The target was a DUF507 domain-containing protein from Candidatus Kerfeldbacteria.

Target sequence, possibly one domain of the protein: MNGEYESRPDFLKNPGNRLAREIELIMTDVEKSDVPEILHAVTSEIPRVLDEALLSGALTDEQKSEMLRRISDIRQDAGRLPESDEKQMVMGAFRGIQARLGE

Starting nanobody, numbered sequentially along the chain: EVQLVESGGGLVQAGGSLRLFCAASGFISGGGFAAWLRQAPGKRREWVALIVGPNHIFYADSVKDRFTISRDNAKNTVSLQMNSLKPEDTAIYFCARHTPNGRLLWGQGTQVTVSS

This is the structural model for those sequences.
């Protein structure tokens, strides 16, 4: 009894909510033109959380469609970044994430 | 300091195949990615393929269905199988890998020449 604390509902325990949050964070990095941070996110955290969300069945078709639309918007903005090898990798990784979501 | 070394390049006739390898001189721990890029004479370097894990592999449209990137974490190697080669695939091919501290390591490149 003395060690009992209710586990609070945690929005980020749901992998779909974590994925949405990671997508929002990338929008900020694009706005700042922080290519190294974008590259890190799209090649590490997002793939991991996306796989978890898909395997758990946490995403509705509606959520997938909204995420695809948001990623499309992010890609359009990221297309304006200065050309670099890293930008090319970022753009390729976005396409890969979109392909996984559209399966 | 970890160094990347590409190998497997050479001269091949159009329609042929080559397999490139990328080896690290030391341990690269953690997740991250490996990528291949190429630079043809007089052109910008272009990304060719990227692998994060078995479910996250992506290719440039120009090489899709002809090239296959793979990664052997036990051997700490990355490879690029190139089939149905065309003269326009002629380039210096570079390997890139993500380090544990978030830096991008590059190899020196290996030449691939595809003759018609």
């Amino acid at each position: 009894m003395n060690g009992e604390y209710e586990s609070r509902p945690d929005f980020l325990k749901n992998p779909g909510n974590r994925l949405a949050r990671e997508i929002e964070l990338i929008m900020t990095d694009v706005e700042k033109s922080d290519v190294p941070e974008i590259l890190h996110a799209v090649t590490s955290e997002i793939p991991r959380v996306l796989d978890e969300a898909l395997l758990s069945g946490a995403l509705t078709d509606e959520q997938k469609s909204e995420m695809l639309r948001r990623i499309s918007d992010i890609r359009q903005d990221a297309g304006r970044l200065p050309e670099s090898d890293e930008k090319q990798m970022v753009m390729g990784a976005f396409r890969g994430i979109q392909a996984r979501l559209g399966e | 300091e970890v160094q990347l070394v590409e190998s497997g390049g050479g001269l091949v006739q159009a329609g042929g195949s080559l397999r490139l390898f990328c080896a690290a001189s030391g341990f690269i721990s953690g997740g991250g990615f490996a990528a291949w890029l190429r630079q043809a004479p007089g052109k910008r370097r272009e990304w060719v393929a990227l692998i994060v894990g078995p479910n996250h592999i992506f290719y440039a449209d120009s090489v899709k269905d002809r090239f296959t990137i793979s990664r052997d974490n036990a051997k700490n190697t990355v490879s690029l199988q190139m089939n149905s080669l065309k003269p326009e695939d002629t380039a210096i091919y570079f390997c890139a890998r993500h380090t544990p501290n978030g830096r991008l390591l590059w190899g020196q490149g290996t030449q691939v020449t595809v003759s018609s």

All structures and binding outcomes described here were computed, and none was measured.

## Design 1: Val52Gln

The predicted interaction between the target and the Val52Gln variant suffered badly. Val52, in the binder's CDR2, had rested against the target's Thr43 and Pro47, whereas the variant could not be placed with confidence. A longer side chain ending in a polar amide probably suited this largely nonpolar patch poorly. The starting nanobody remained the running best.

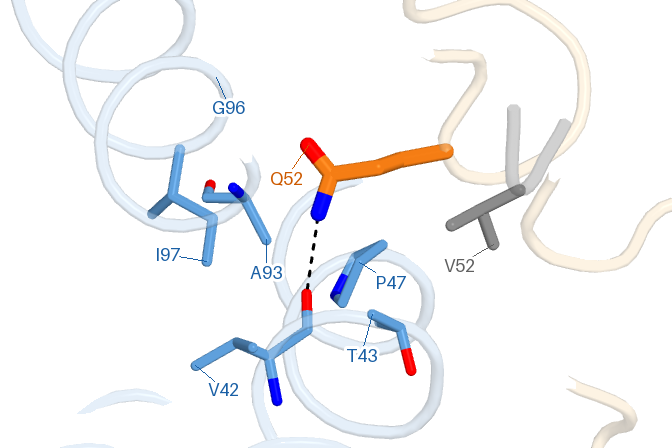
Val52Gln near the target's Thr43, Pro47 and Ala93, with the old side chain in gray, the new one in orange and target residues in blue. The close-ups each come from a single predicted structure, whose polar contacts are dashed; the discussion ignores those that don't recur across predictions.

## Design 2: Phe33Leu, Leu50Phe, Phe58Glu, Leu104His

For Phe33Leu, Leu50Phe, Phe58Glu and Leu104His together, the model expected binding to fall. In CDR1, Leu33 kept the phenylalanine's contacts with the target's Thr43 and Met89 but lost Leu39. In CDR2, Phe50 reached the target's Gly92 as well as Met89, and Glu58 traded packing along Gly92, Arg95 and Gly96 for a salt bridge to Arg95. In CDR3, His104 only grazed the target's Glu86, on which leucine had rested.

The binder also shifted, and its framework residues Arg45 and Trp47 lost their backbone hydrogen bonds to the target's Gln88. The new contacts apparently did not repay these losses, and the swaps were dropped.

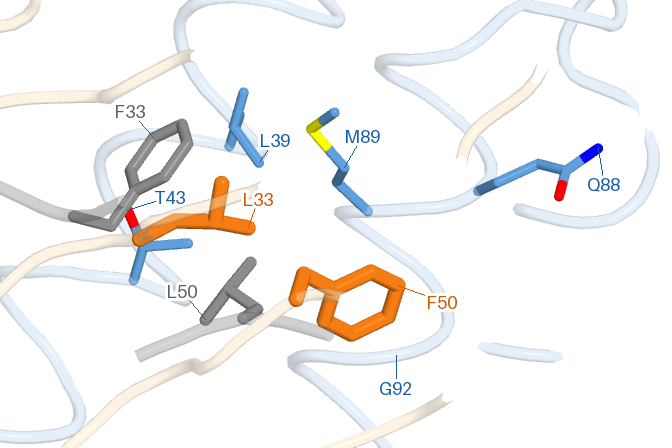
Phe33Leu and Leu50Phe beside the target's Leu39, Thr43, Met89 and Gly92.

## Design 3: Phe33Met, Val52Tyr, Phe58Trp, His98Asn

With Phe33Met, Val52Tyr, Phe58Trp and His98Asn introduced, binding was predicted to weaken sharply. No reliable complex emerged. Tyrosine and tryptophan added bulk where Val52 and Phe58 already lay against the target's helices, so crowding was a plausible cause. Methionine also replaced a rigid ring with a flexible chain, while His98, in CDR3, had only brushed the target's His40. None was kept.

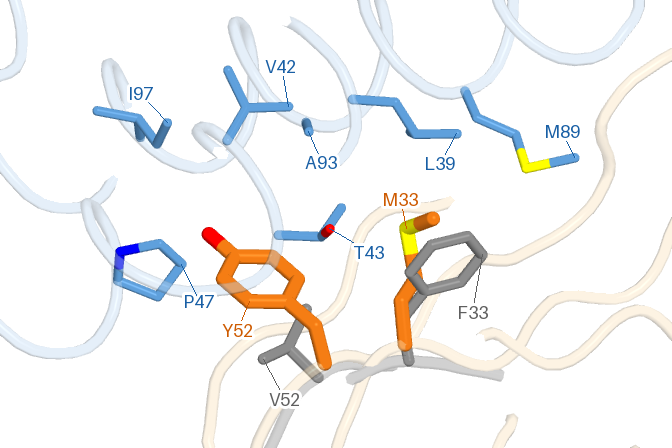
Phe33Met and Val52Tyr, laid onto the earlier pose, near the target's Leu39, Thr43, Pro47 and Met89.

## Design 4: Phe33Glu, Leu50Asp, His56Asn, Leu104Phe

Phe33Glu, Leu50Asp, His56Asn and Leu104Phe left the binder's modelled hold much looser than that of the running best. Its position on the target became uncertain. The binder's Phe33 and Leu50 had both covered the target's Met89, and carboxylates there would be costly to strip of water. His56, in CDR2, had hydrogen-bonded to the target's Asp51 and the backbone of Pro47, which a shorter asparagine might not reach. The set was discarded with no single cause isolated.

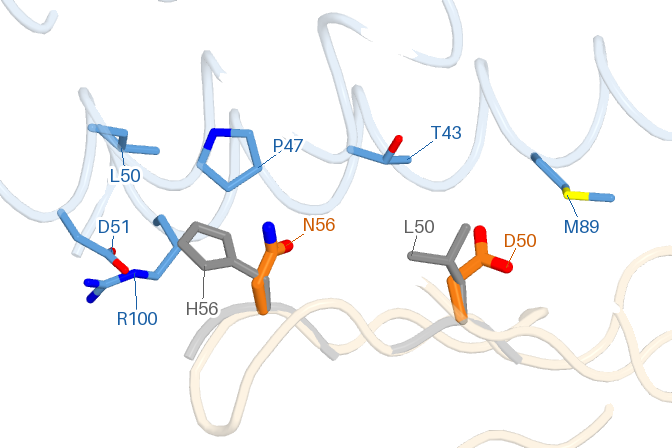
His56Asn and Leu50Asp, superimposed on the earlier pose, with the target's Pro47, Asp51 and Met89.

## Design 5: Leu50Arg

Leu50Arg was expected to weaken binding greatly. The binder's leucine had made a nonpolar contact with the target's Met89, and with arginine there was no trustworthy pose. This lone swap, which was not retained, suggested that the site had little tolerance for a long, charged side chain.

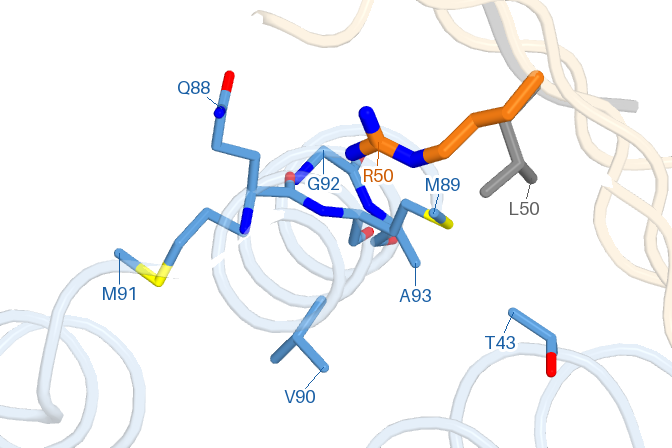
Leu50Arg, laid onto the earlier pose, near the target's Met89, Gly92 and Ala93.

## Design 6: Gly32His, Leu50Ser, His56Val, Leu104Arg

Incorporating Gly32His, Leu50Ser, His56Val and Leu104Arg reduced predicted affinity steeply. Arginine might in principle have paired with the target's Glu86, but no dependable structure formed to show it. Serine removed nonpolar surface facing the target's Met89, valine could not make His56's side-chain hydrogen bonds, and histidine added bulk where CDR1's Gly32 had skimmed the target's Thr43. Any of these could have contributed, and all were set aside.

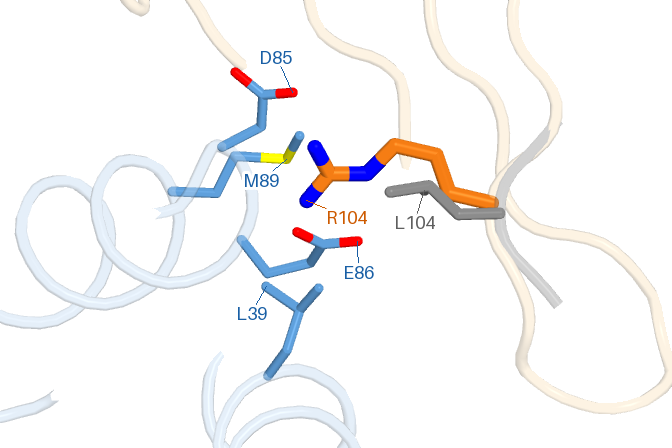
Leu104Arg, placed on the earlier pose, beside the target's Asp85, Glu86 and Met89.

## Design 7: Phe58Tyr

The computed interaction between the target and the Phe58Tyr variant benefited. Phenylalanine had lain along the target's Gly92, Arg95 and Gly96, while tyrosine settled against Ala93 and Gly96. Glycines leave a helix face open enough for a flat ring to approach. The contacts did not explain the gain, however: the hydroxyl showed no hydrogen bond, and the binder's Leu37 and Leu50 drew back from the target's Met89. This design became the running best.

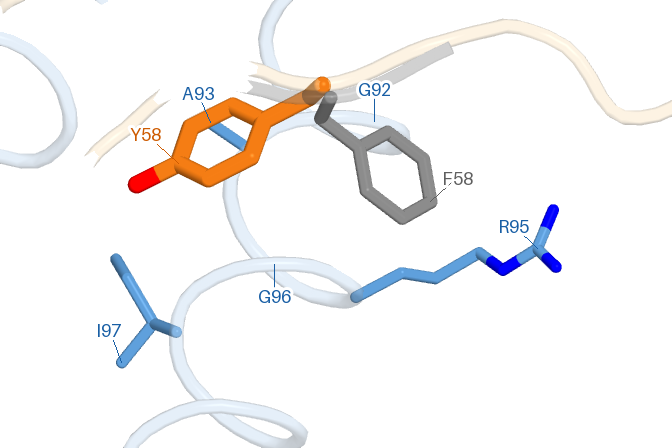
Phe58Tyr against the target's Gly92, Ala93, Arg95 and Gly96.

## Design 8: Pro54Gly

For Pro54Gly, the model expected binding to fall a long way. Pro54 had no lasting contact with the target, so lost packing could not explain why the variant lacked a convincing pose. Proline restricts a backbone and glycine frees it, so in this sequence CDR2 may have relied on proline to position its neighbors. The running best kept Pro54.

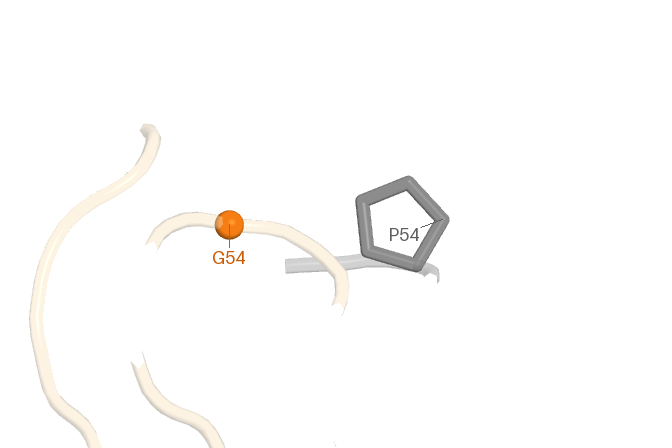
Pro54Gly, laid onto the earlier pose, with no target residue close enough to be drawn.

## Design 9: Ile28Leu, Phe33Leu, Val52Ile, His56Thr

With Ile28Leu, Phe33Leu, Val52Ile and His56Thr in the binder, predicted binding weakened greatly. Position 28, in CDR1, stayed clear of the target, and Leu33 again lost the target's Leu39. Ile52 added Ala93 to valine's contacts with the target's Thr43 and Pro47. Thr56 hydrogen-bonded to the target's Arg100 but gave up histidine's hold on Pro47 and Asp51.

In the framework, Trp47 let go of the target's Gln88, and Leu37 of Asp85. Losses at both ends of the interface may have outweighed the additions, and the design was abandoned.

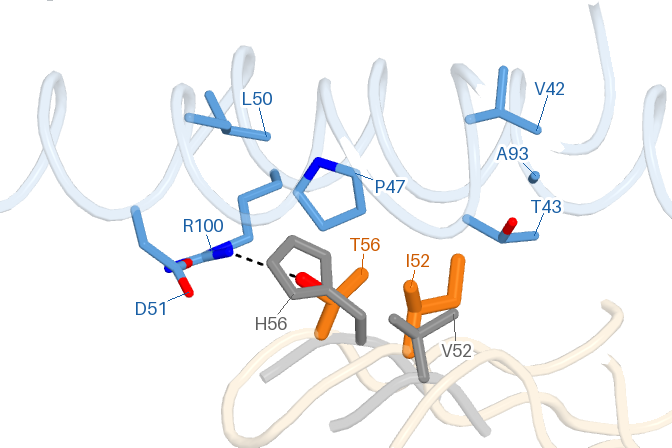
His56Thr and Val52Ile among the target's Thr43, Pro47, Asp51, Ala93 and Arg100.

## Design 10: Phe33Thr, Leu50Ile, Asn55Ser, Tyr58Ile

Phe33Thr, Leu50Ile, Asn55Ser and Tyr58Ile left the predicted hold far looser than in the running best. The binder's Leu50 and Asn55 had touched the target only lightly, so the more obvious changes were the rings removed at positions 33 and 58. A small, polar threonine would cover the target's Leu39 and Met89 poorly, but with no secure pose the cause stayed open. Nothing was carried forward.

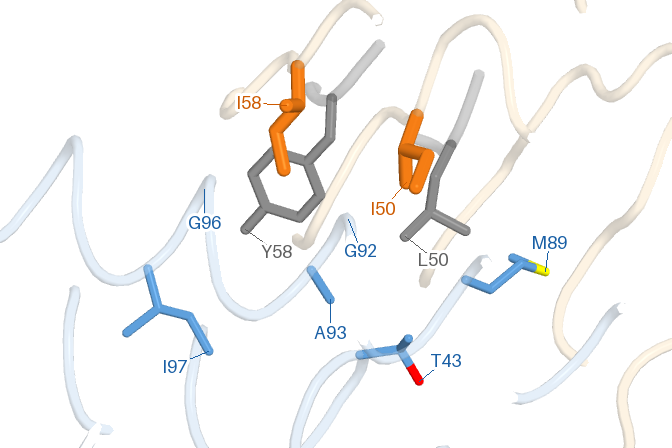
Tyr58Ile and Leu50Ile near the target's Met89, Gly92, Ala93 and Gly96.

## Design 11: Phe33Tyr, Ala35Val, Tyr58Arg, Leu104Ile

Phe33Tyr, Ala35Val, Tyr58Arg and Leu104Ile were expected to weaken binding severely. The model found no clear arrangement for the pair. The first two swaps added a hydroxyl and extra bulk beside the target's Met89, which Ala35 had just reached. Arginine brought positive charge near the target's Arg95, and isoleucine altered the shape facing Glu86. Their effects could not be separated, and all were dropped.

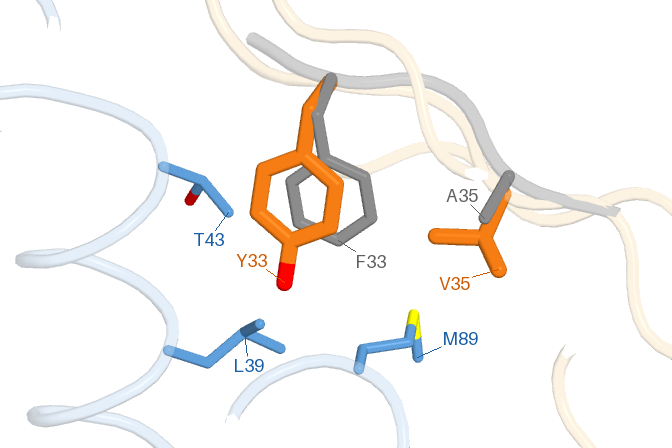
Phe33Tyr and Ala35Val, overlaid on the earlier pose, by the target's Leu39, Thr43 and Met89.

## Design 12: Tyr58Arg

Incorporating Tyr58Arg alone cut predicted affinity heavily. Tyrosine had lain on the target's Ala93 and Gly96, whereas the arginine variant had no well-defined pose. Repulsion from the target's nearby Arg95 was a reasonable explanation. This swap could by itself have accounted for the previous design's result, and Tyr58 stayed.

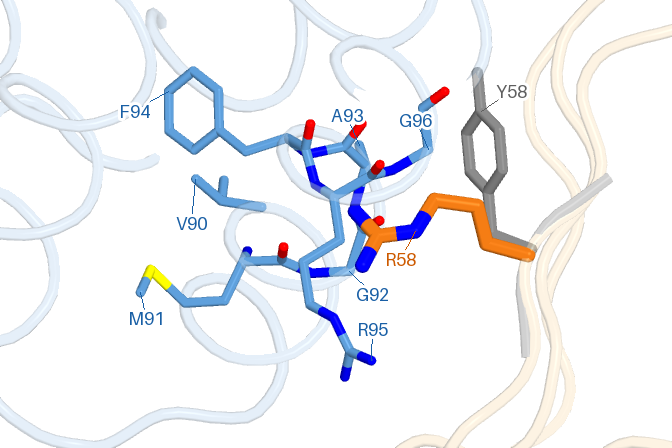
Tyr58Arg, laid onto the earlier pose, facing the target's Gly92, Ala93, Arg95 and Gly96.

## Design 13: Phe33Leu, Tyr58Arg, His98Ser, Pro100Ser

The modelled interaction between the target and the variant carrying Phe33Leu, Tyr58Arg, His98Ser and Pro100Ser suffered greatly. Again the binder could not be confidently located. Its His98 and Pro100, both in CDR3, had made only glancing contact around the target's His40. Since Tyr58Arg was damaging alone, the result said little about the serines or Leu33, except that they did not rescue it. The running best was unchanged.

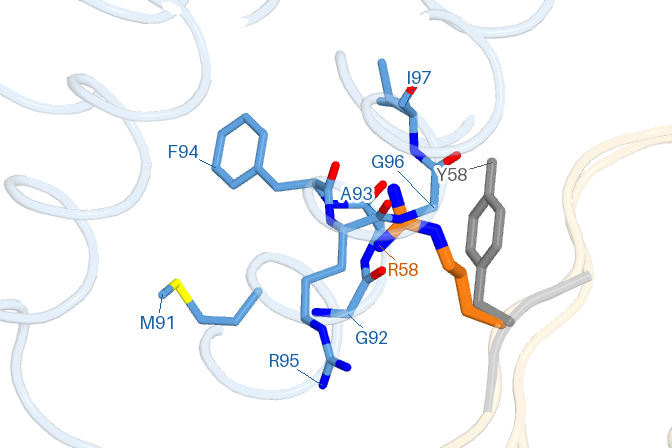
Tyr58Arg, superimposed on the earlier pose, along the target's Gly92, Arg95 and Gly96.

## Design 14: Phe33Leu, Val52Leu, Pro54Gly, His56Ile

For Phe33Leu, Val52Leu, Pro54Gly and His56Ile, the model expected binding to rise. This time Leu33 kept the target's Leu39 and Thr43 and released Met89. Leu52 extended valine's contacts with Thr43 and Pro47 to the target's Ala93. Ile56 exchanged histidine's hydrogen bonds for packing against the target's Pro47, Gly96 and Arg100, and Gly54 came lightly against Pro47, Arg48 and Asp51.

The binder shifted, bringing its Leu37 back onto the target's Met89. Its Arg45 and Trp47 lost their backbone hydrogen bonds to Gln88, but Trp47 now bonded to that target residue's backbone instead. Pro54Gly had been harmful alone, so its effect evidently depended on context. Perhaps a freer loop let the new aliphatic side chains settle between the helices. All four swaps entered the running best.

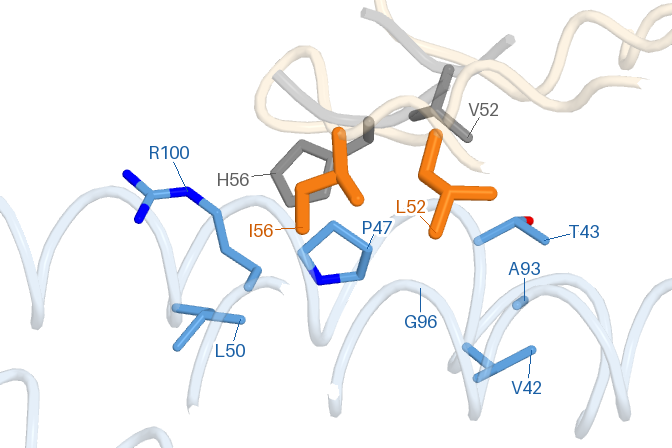
His56Ile and Val52Leu against the target's Thr43, Pro47, Ala93, Gly96 and Arg100.

## Design 15: Ile28Leu, Gly31Asp, Gly53Ala, Tyr58Val

When Ile28Leu, Gly31Asp, Gly53Ala and Tyr58Val were introduced, predicted binding improved. Gly31, in CDR1, had merely brushed the target's Ser44, whereas Asp31 formed a salt bridge with its Arg48. Ala53 preserved glycine's backbone hydrogen bond to the target's Thr43 and set a methyl group against Ser44. Leu28 still made no steady contact.

Val58 only skimmed the helix where tyrosine had covered the target's Arg95, Gly96 and Ala99, but the backbone of the binder's Tyr59 gained a hydrogen bond to Arg95. The added contacts probably outweighed the lost ring, though no swap could be credited individually. This became the running best.

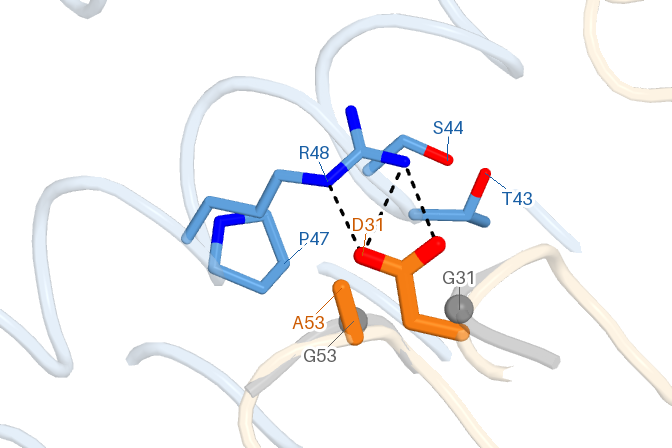
Gly53Ala and Gly31Asp beside the target's Thr43, Ser44 and Arg48.

## Design 16: Asp31Gln, Leu33Asn, Leu52Thr, Gly54Val

Asp31Gln, Leu33Asn, Leu52Thr and Gly54Val left the computed hold much looser than that of the running best. No credible pose remained. Glutamine removed the charge paired with the target's Arg48. Asparagine and threonine put polar groups where leucines had covered the target's Leu39, Thr43, Pro47 and Ala93, and valine may have strained the CDR2 turn. These swaps were not adopted.

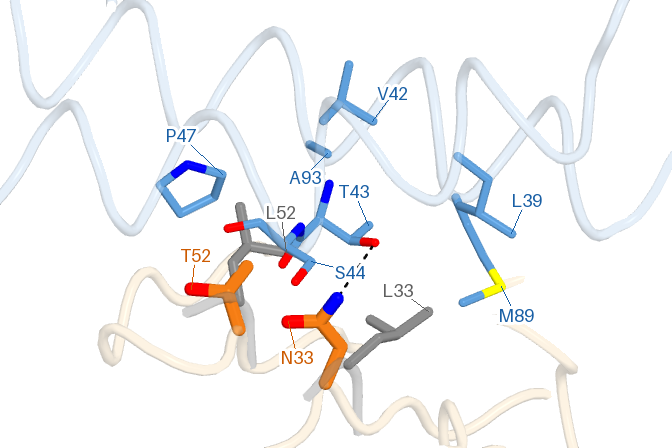
Leu33Asn and Leu52Thr near the target's Leu39, Thr43, Pro47 and Ala93.

## What the predictions favored

Design 15 was the best overall, predicted to bind far better than the starting nanobody and with a confidently modelled interface.

Its sequence: EVQLVESGGGLVQAGGSLRLFCAASGFLSGDGLAAWLRQAPGKRREWVALILAGNIIVYADSVKDRFTISRDNAKNTVSLQMNSLKPEDTAIYFCARHTPNGRLLWGQGTQVTVSS

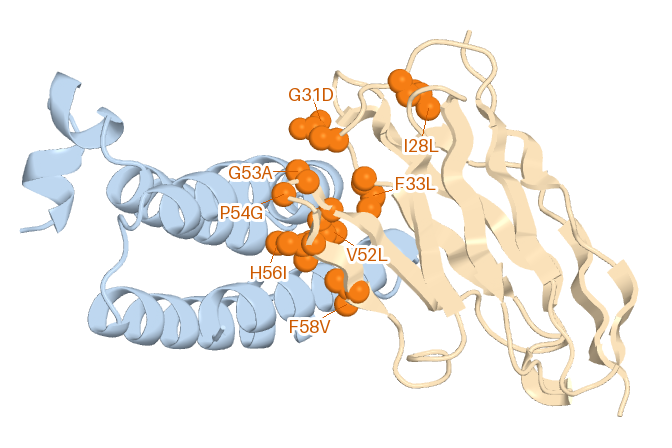
The whole final complex, with the target in pale blue, the binder in pale orange and side chains that differ from the start as orange spheres.

The predictions favored a nonpolar center laid across the target's helices. The binder's Leu33 covered the target's Leu39 and Thr43, Leu52 lay against Thr43, Pro47 and Ala93, and Ile56 met Gly96 and Arg100. Its Leu37, Trp47, Leu50 and Trp106 surrounded the target's Met89. In CDR3, His98 rested on the target's Leu39 and His40, and Leu104 on Glu86.

Around that center, they favored complementary charges: the binder's Asp31 with the target's Arg48, Arg45 with Asp85, and Asp61 with Arg95. The binder's Trp47, Ala53 and Tyr59 added hydrogen bonds to the target's Gln88, Thr43 and Arg95, respectively. Position 58 accepted an aromatic ring or, with accompanying swaps, valine.

The clearest things to avoid, each predicted to be harmful alone, were glutamine at binder position 52 and arginine at 50 or 58. Polar or charged residues at 33 and 50 also appeared only in weaker designs, though mostly alongside other swaps. Glycine at 54 was favored only when neighboring residues changed with it, so the predictions supported treating CDR2 as a unit, with small residues in the turn and aliphatic side chains on either side.